Swaps in a nanobody against a bacterial deaminase

The target is 2-iminobutanoate/2-iminopropanoate deaminase from Atribacterota.

Target sequence: MDSIQVVVAGPKNVPYSGALYAGDFIYVSGQVPLDESKQVVGEDIETQTTFVLEKIETLLAKAGANLNHIVKTTVFLTDMKNFSKMNEAYGKKFKDIYPCRSCIEVGQLPAPVLIEIEAIAYFPKK

Starting nanobody, numbered sequentially rather than by an antibody scheme: QVQLVESGGGLVQAGGSLRLSCAASGSISDVTFMGWYRQAPGKQRELVAAIFKSGSIYYADSVKGRFTLSRDNAKNTVYLQMNSLKPEDTAVYYCNVQTDDSYWGQGTQVTVSS

Predicted complex (target, then binder):
């Protein structure tokens, strides 16, 4: 059995990893549209969606993977009225095969943001 | 098919500068990601800097403030300006360009002597 490998550590003093590699899969913790200074990037759902997916892309790139390796996402919205505009921005990031997806409306996210996305990628070691 | 040509590597003393370039040619469609990775002997390849389609740029913590990534879209070329080089920056630097597929250069050696 292959060991679990930390691809990206979590923030200091919090009980989660940024990304883990286990078996053939990379597990990416939920990303929110905050920059390194904890400021919200973008006021609309399109900008926030794009930024979140680029954060996920960065974490995957550290393991040598990319967005096309994603097989599952979970999308958390604070307002389901944003679903159509979220879909438009989200869809531009994938091409041949879209990930499996759940999309749900939540009461609150851990920051004043419109969206959070977590992902699982399939990336067998060569 | 896309081909990548990296250039600009070489030997430099600590504190010096180098500028890497990566020119993409061939059947280029929509470029979604351009980035630089590096691999030192016996180490895993690590992401150094990348520019996304949106224009957002990522830098690894080990290079922030010293390296600057820029892009010339007319030439499909990405540049990595490396300043204040340290011996630990010694590695083979690889360009990665993504469209529908992911393309890698053959690598360019950067050696920083103390």
């Amino acid at each position: 059995m292959d060991s679990i490998q930390v691809v990206v550590a979590g923030p200091k003093n919090v009980p989660y990893s940024g990304a883990l590699y286990a078996g053939d899969f990379i597990y990416v913790s939920g990303q929110v549209p905050l920059d390194e200074s904890k400021q919200v990037v973008g006021e609309d759902i399109e900008t926030q969606t794009t930024f979140v997916l680029e954060k996920i892309e960065t974490l995957l790139a550290k393991a040598g993977a990319n967005l096309n390796h994603i097989v599952k996402t979970t999308v958390f919205l604070t307002d389901m009225k944003n679903f159509s505009k979220m879909n438009e921005a989200y869809g531009k990031k994938f091409k041949d095969i879209y990930p499996c997806r759940s999309c749900i409306e939540v009461g609150q996210l851990p920051a004043p943001v419109l969206i959070e996305i977590e992902a699982i990628a399939y990336f067998p070691k060569k | 098919q896309v081909q990548l040509v990296e250039s600009g590597g070489g030997l430099v003393q600590a504190g010096g500068s180098l500028r890497l370039s990566c020119a993409a040619s061939g059947s280029i469609s929509d470029v979604t990601f351009m980035g630089w990775y590096r691999q030192a002997p016996g180490k895993q390849r690590e992401l150094v800097a990348a520019i996304f389609k949106s224009g957002s740029i990522y830098y690894a913590d080990s290079v922030k403030g010293r390296f600057t990534l820029s892009r010339d879209n007319a030439k499909n070329t990405v540049y990595l300006q490396m300043n204040s080089l340290k011996p630990e920056d010694t590695a083979v630097y690889y360009c990665n360009v993504q469209t529908d597929d992911s393309y890698w250069g053959q690598g360019t050696q950067v050696t920083v002597s103390s």

All structures here are computed, and the effect of each swap is inferred from those predictions rather than measured.

Step 1. The template, meaning the best design so far, is the starting nanobody. Phe52Lys and Tyr58Asp replace two aromatic residues in its CDR2 loop with charged ones. The template has no reliable placement on the target, so neither ring has known partners. The predicted consequence of the pair is weakened binding. The variant cannot be placed either, and the loss cannot be divided between the swaps.

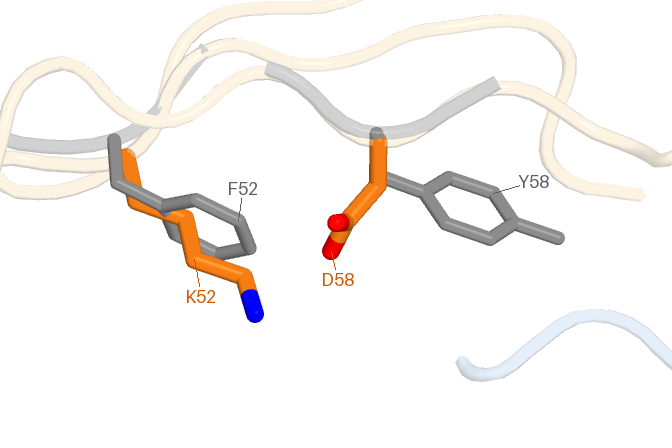
Phe52Lys and Tyr58Asp, with the old binder laid onto the new pose, old side chains gray and new ones orange; target residues, blue in these close-ups, are too distant to be drawn. Each close-up shows one of several predicted models, with close polar atoms joined by dashes; the description keeps to bonds found in a majority of the models.

Step 2. Phe52Tyr adds a hydroxyl to a CDR2 ring, and Ser102Asn puts an amide in CDR3; the contacts of both old residues are unknown. Once these swaps are made, the modelled interaction is undermined. The pose stays uncertain and offers no explanation.

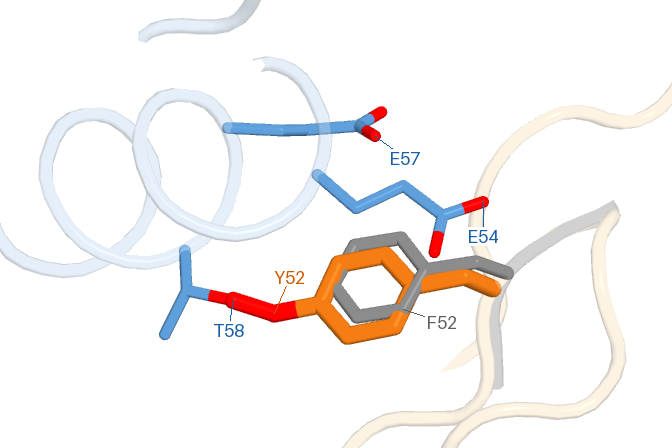
Phe52Tyr with target Glu54, Glu57 and Thr58.

Step 3. Tyr58His exchanges the phenol, still without assigned partners, for a smaller, more polar ring. Here predicted binding worsens. No dependable pose emerges, but this single swap suggests that not just any ring will serve at binder position 58.

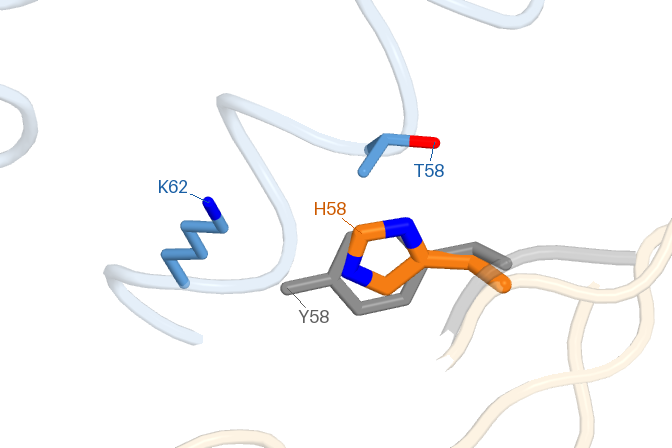
Tyr58His with target Thr58 and Lys62.

Step 4. Ser56Glu puts a negative charge on CDR2, in place of a small side chain with no established contacts. The computed consequence is weaker binding. Glutamate could be repelled by acidic groups on the target, although without a settled pose this is conjecture.

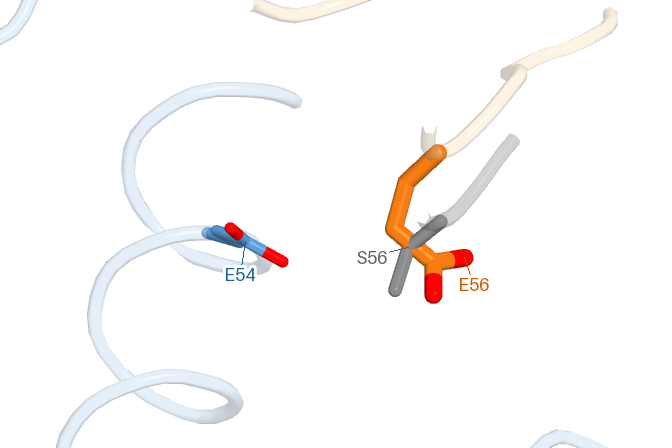
Ser56Glu with target Glu54.

Step 5. Tyr58Arg replaces the ring, whose neighbours on the target are undetermined, with a long, positively charged chain. With this swap made, the predicted interaction is weaker. The binder again finds no convincing position, and charge apparently does not make up for the ring.

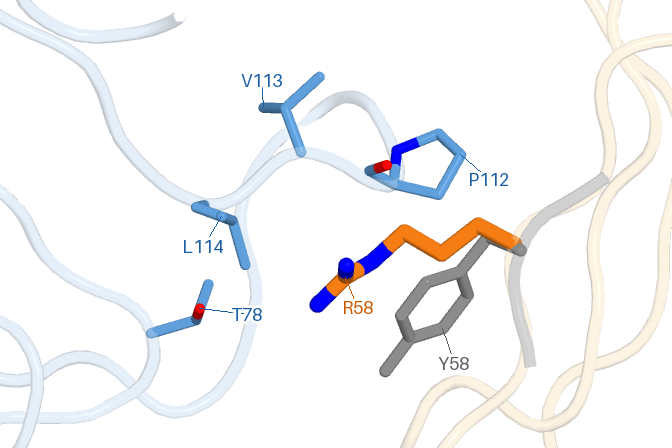
Tyr58Arg, with the old binder laid onto the new pose, and target Thr78, Pro112, Val113 and Leu114.

Step 6. Phe52Leu keeps this CDR2 position hydrophobic but removes the aromatic ring, whose contacts are unresolved. Binding is expected to worsen. The pose remains doubtful, though the result hints that size or flatness matters as well as hydrophobicity.

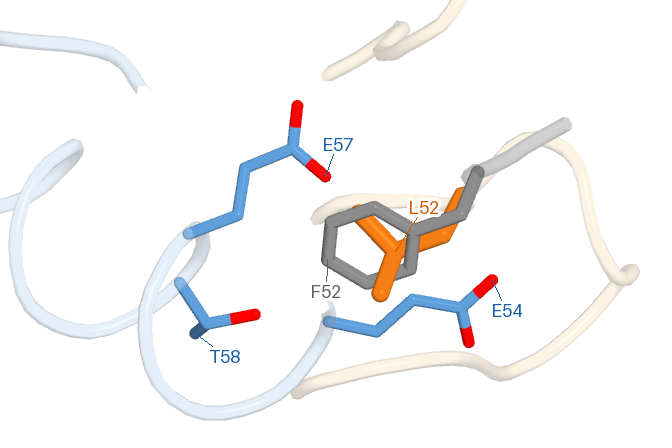
Phe52Leu with target Glu54, Glu57 and Thr58.

Step 7. Phe52Tyr is now tried alone, on the same unplaced phenylalanine. Its predicted consequence is weakened binding, again without a trustworthy pose. The hydroxyl is thus unfavorable by itself, and step 2 tells us little about Ser102Asn.

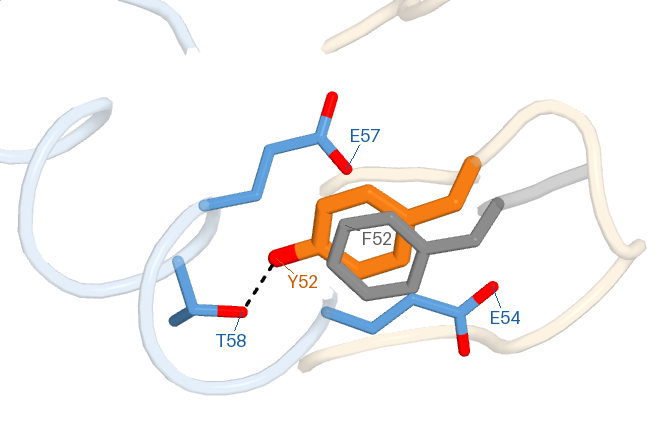
Phe52Tyr with target Glu54, Glu57 and Thr58.

Step 8. Phe33Ile, in CDR1, is paired with Tyr58Arg, removing two rings that have no defined partners. Once both are made, the modelled interaction is undermined, and the placement stays unclear. Since Tyr58Arg loses ground alone, we cannot judge the isoleucine.

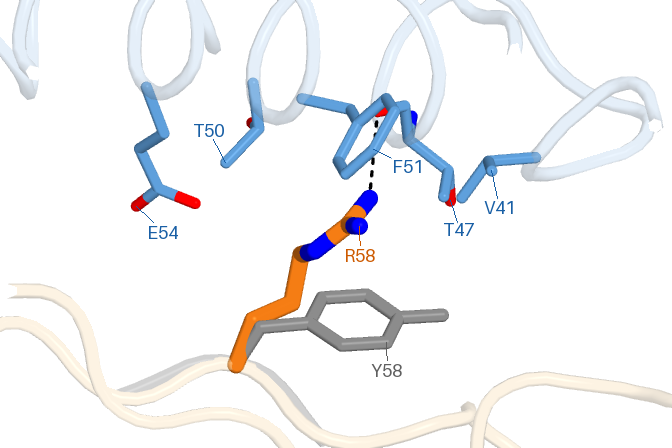
Tyr58Arg, with the old binder laid onto the new pose, and target Val41, Thr47, Thr50, Phe51 and Glu54.

Step 9. Ser54Gly removes a CDR2 side chain with no known contacts. In the prediction, binding worsens. Glycine may loosen the loop, but there is no firm pose against which to check that idea.

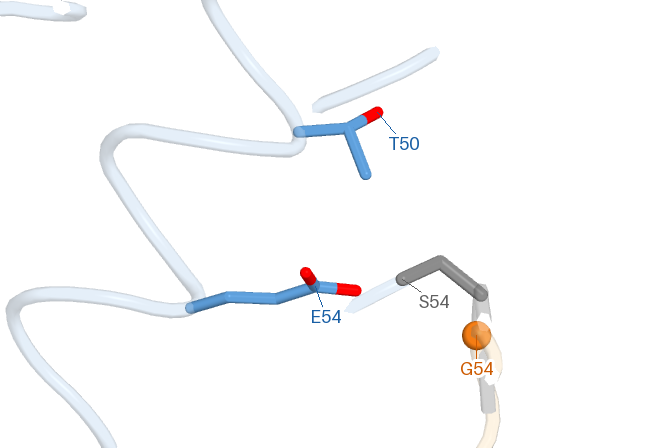
Ser54Gly with target Thr50 and Glu54.

Step 10. Tyr58Ser keeps a hydroxyl while discarding the ring, whose role in the complex is still undefined. The expected consequence is weaker binding. The variant is not reliably placed, but a hydroxyl on a short side chain appears to be no substitute for tyrosine.

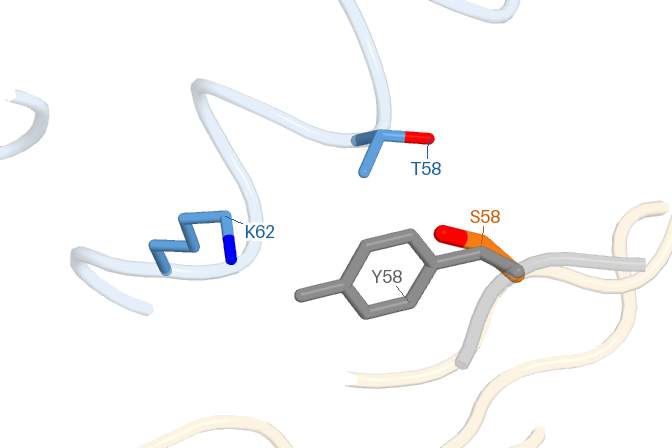
Tyr58Ser with target Thr58 and Lys62.

Step 11. Phe52Met and Tyr58Leu turn both CDR2 rings, neither with assigned partners, into nonaromatic hydrophobic chains. With the pair in place, the computed interaction is weaker. No pose is settled, and either swap could be responsible. The starting nanobody is still the template.

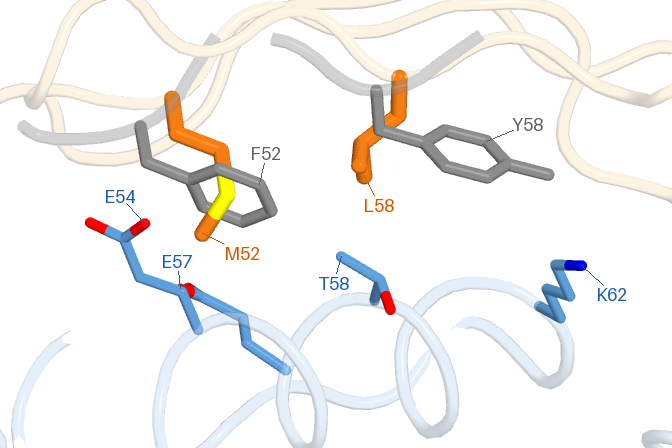
Phe52Met and Tyr58Leu with target Glu54, Glu57, Thr58 and Lys62.

Step 12. Phe33Met replaces a rigid CDR1 ring, of unknown contacts, with a flexible hydrophobic chain. Predicted binding improves, and this design becomes the template. The binder now has a credible pose, in which Met33 just brushes Ala61 on a target helix. So light a contact hardly explains the gain. Perhaps methionine lets the surrounding surface settle against the target in a way that phenylalanine does not.

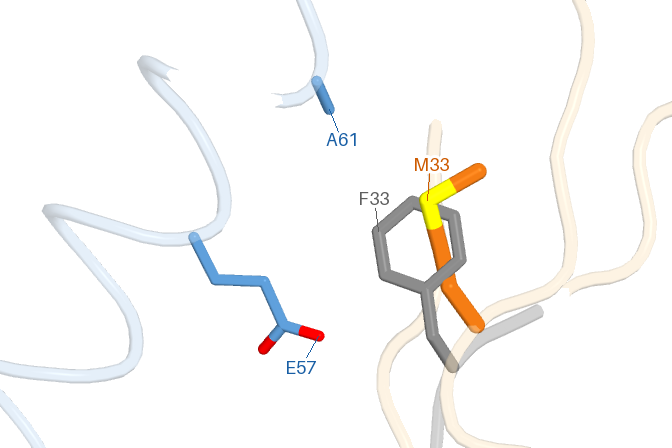
Phe33Met with target Glu57 and Ala61.

Step 13. Tyr58Phe removes only a hydroxyl. In the template, Tyr58 rests against target Thr58 and Lys62 and forms a hydrogen bond to that lysine. The predicted consequence is weakened binding, so tyrosine stays. The variant loses its reliable pose, suggesting that the hydroxyl helps to locate the binder. Together with the histidine, arginine and serine results, this implies that the position benefits from both a broad ring and a polar tip at the right distance.

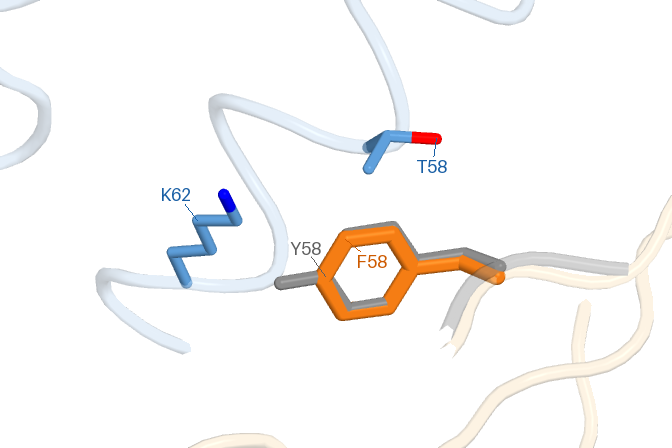
Tyr58Phe with target Thr58 and Lys62.

Step 14. Ser102Ile puts a branched hydrophobic side chain in CDR3, where the serine makes no consistent contact with the target. Once it is made, the modelled interaction is greatly strengthened, and the swap joins Met33 in the template. Ile102 lightly touches target Gly64, His69 and Phe123, while binder Phe52 gains packing against target Ala61. Isoleucine can cover nonpolar surface that serine cannot. Its own contacts are slight, however, so part of the gain probably comes from better seating of the whole binder.

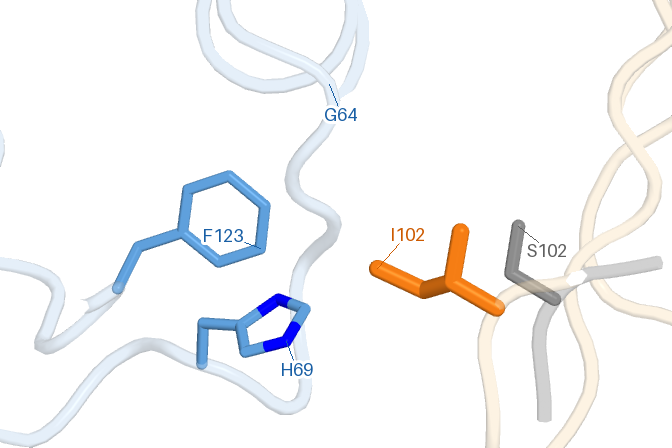
Ser102Ile with target Gly64, His69 and Phe123.

Step 15. Thr32His in CDR1 comes with Ser56Asn in CDR2. The threonine grazes target Glu57, and the serine grazes target Glu54. Predicted binding worsens sharply, and the template is unchanged. His32 makes faint contact with target Glu57 and Lys93, and Asn56 gains a hydrogen bond to target Glu54. These contacts do not explain the loss, and neither swap can be singled out. A new hydrogen bond need not be a net gain, since both partners give up water to form it.

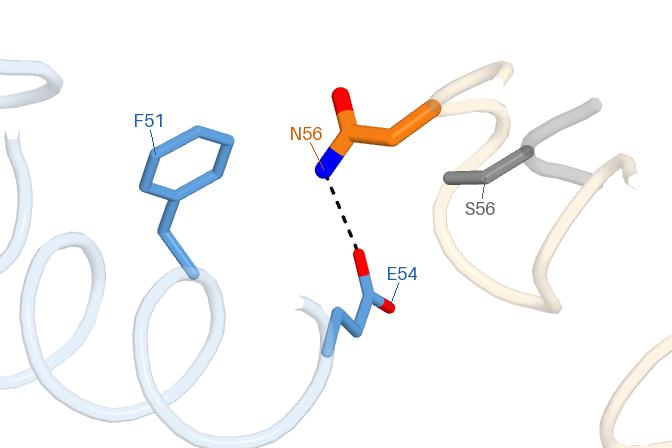
Ser56Asn with target Phe51 and Glu54.

Step 16. Phe52Pro and Tyr58Arg alter two residues that lie on the target helix: Phe52 against its Glu57, Thr58 and Ala61, and Tyr58 against its Thr58 and Lys62. The computed consequence is much weaker binding, and both swaps are dropped. The binder can no longer be placed with confidence. Losing both rings probably removes much of the packing on this helix. Proline may also distort the backbone, and arginine would bring a positive charge near target Lys62, but their separate costs are unknown.

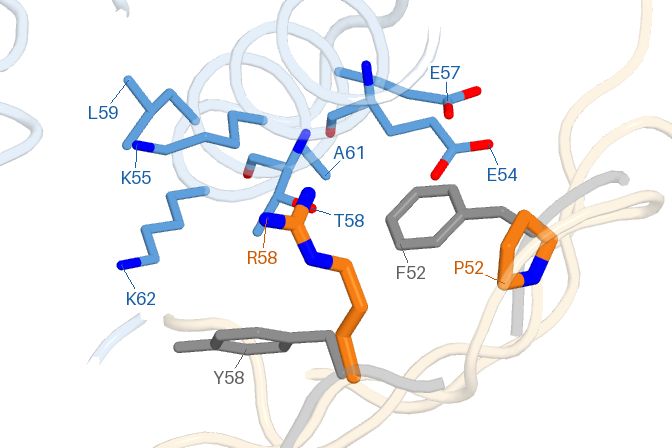
Tyr58Arg and Phe52Pro, with the variant laid onto the earlier design's pose, and target residues including Glu57, Thr58, Ala61 and Lys62.

Step 17. Thr32Phe and Met33Tyr put adjacent rings into CDR1. The old residues make only glancing contacts, Thr32 with target Glu57 and Met33 with target Ala61. Once the pair is made, the predicted interaction is strengthened, and both enter the template. Phe32 lies against target Asn66, Leu67 and Asn68. Tyr33 packs against target Ala61 and Asn66 and forms a hydrogen bond to the backbone of target Ala65. Binder Asp30 also gains contact with target Lys95. The rings seem to extend the interface over the loop that follows the helix, and tyrosine offers a hydrogen bond that the original Phe33 could not. Still, the credit belongs to the pair.

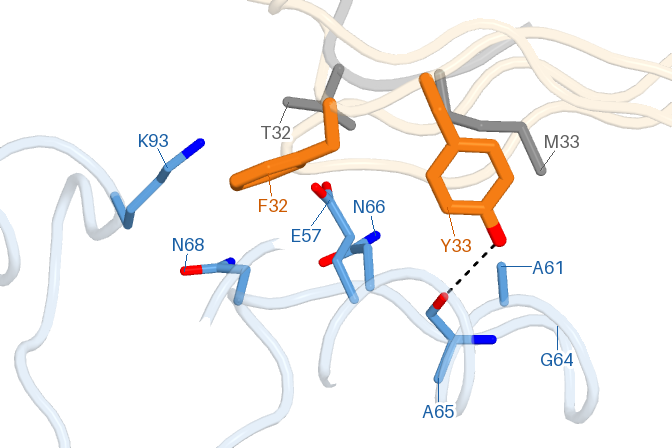
Thr32Phe and Met33Tyr with target Glu57, Ala61, Gly64, Ala65, Asn66, Asn68 and Lys93.

Step 18. Met34Glu in CDR1 is paired with Gln98Asn in CDR3. Met34 has no lasting contact with the target. Gln98 forms hydrogen bonds to the backbone of target Gly64 and to target Asn66, against which it also packs. Binding is predicted to improve, and both swaps are kept. Glu34 likewise makes no steady contact, and Asn98 retains the same interactions as glutamine, so the contacts leave the gain unexplained. The shorter amide might hold those bonds with less flexibility, or Glu34 might shift CDR1. Position 34 usually faces a nanobody's core, so a charge there calls for a check on folding.

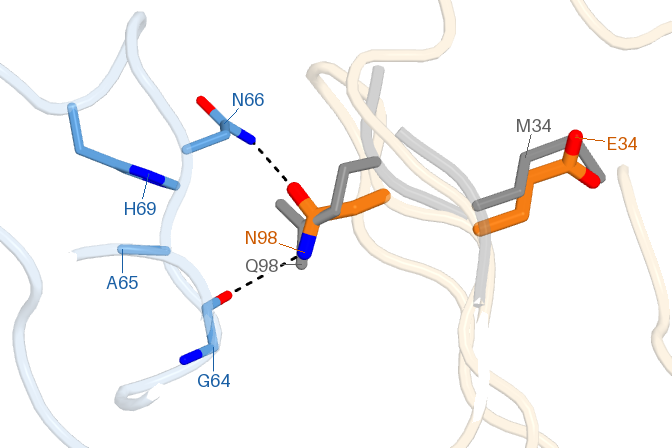
Gln98Asn and Met34Glu with target Gly64, Ala65, Asn66 and His69.

The design from step 18 is the best overall, with a confidently modelled interface and far better predicted binding than the start. Relative to the starting nanobody it carries Thr32Phe, Phe33Tyr (by way of methionine), Met34Glu, Gln98Asn and Ser102Ile.

Final sequence: QVQLVESGGGLVQAGGSLRLSCAASGSISDVFYEGWYRQAPGKQRELVAAIFKSGSIYYADSVKGRFTLSRDNAKNTVYLQMNSLKPEDTAVYYCNVNTDDIYWGQGTQVTVSS

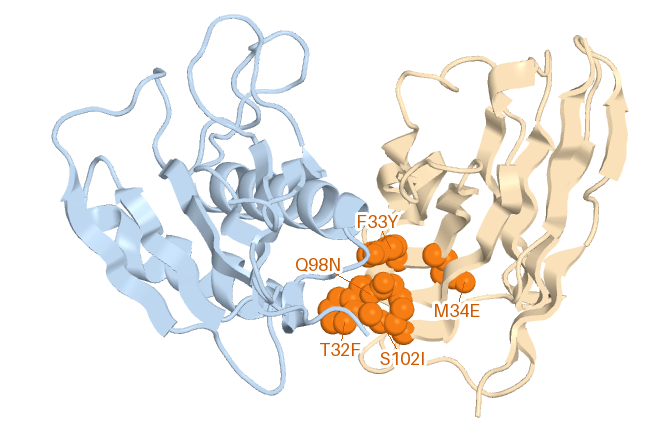
The final complex, with the target pale blue, the binder pale orange and the side chains that differ from the start shown as orange spheres.

What does this target want from a binder? On its helix, from Glu57 to Lys62, the predictions favor aromatic packing. Binder Phe52 covers target Glu57, Thr58 and Ala61, and binder Tyr58 covers target Thr58 and Lys62. The framework helps: Leu47 lies against target Ala61 and Lys62, and Tyr37 forms a hydrogen bond to the backbone of target Ala61.

On the following loop, the predictions favor rings combined with neutral hydrogen-bonding groups. Binder Tyr33 bonds to the backbone of target Gly64 and Ala65, while Phe32 ends up against target Asn66, Asn68 and Lys95. An amide at binder position 98 engages target Gly64 and Asn66, and the backbone of binder Thr99 also bonds to that asparagine. Position 102 favors a hydrophobic side chain, with isoleucine packing against target Phe123.

Complementary charges complete the modelled interface, with salt bridges from binder Asp30 to target Lys95 and from binder Lys64 to target Glu36. Binder Asp100 forms a hydrogen bond to target Asn68 but sits near the like charge of target Asp96, a possible liability that no step tests.

The predictions argue against replacing binder Phe52 or Tyr58, even with a close relative, and against changing the small CDR2 serines at 54 and 56. Every design that alters one of these four positions has weaker predicted binding, although many of those comparisons involve uncertain poses or paired swaps.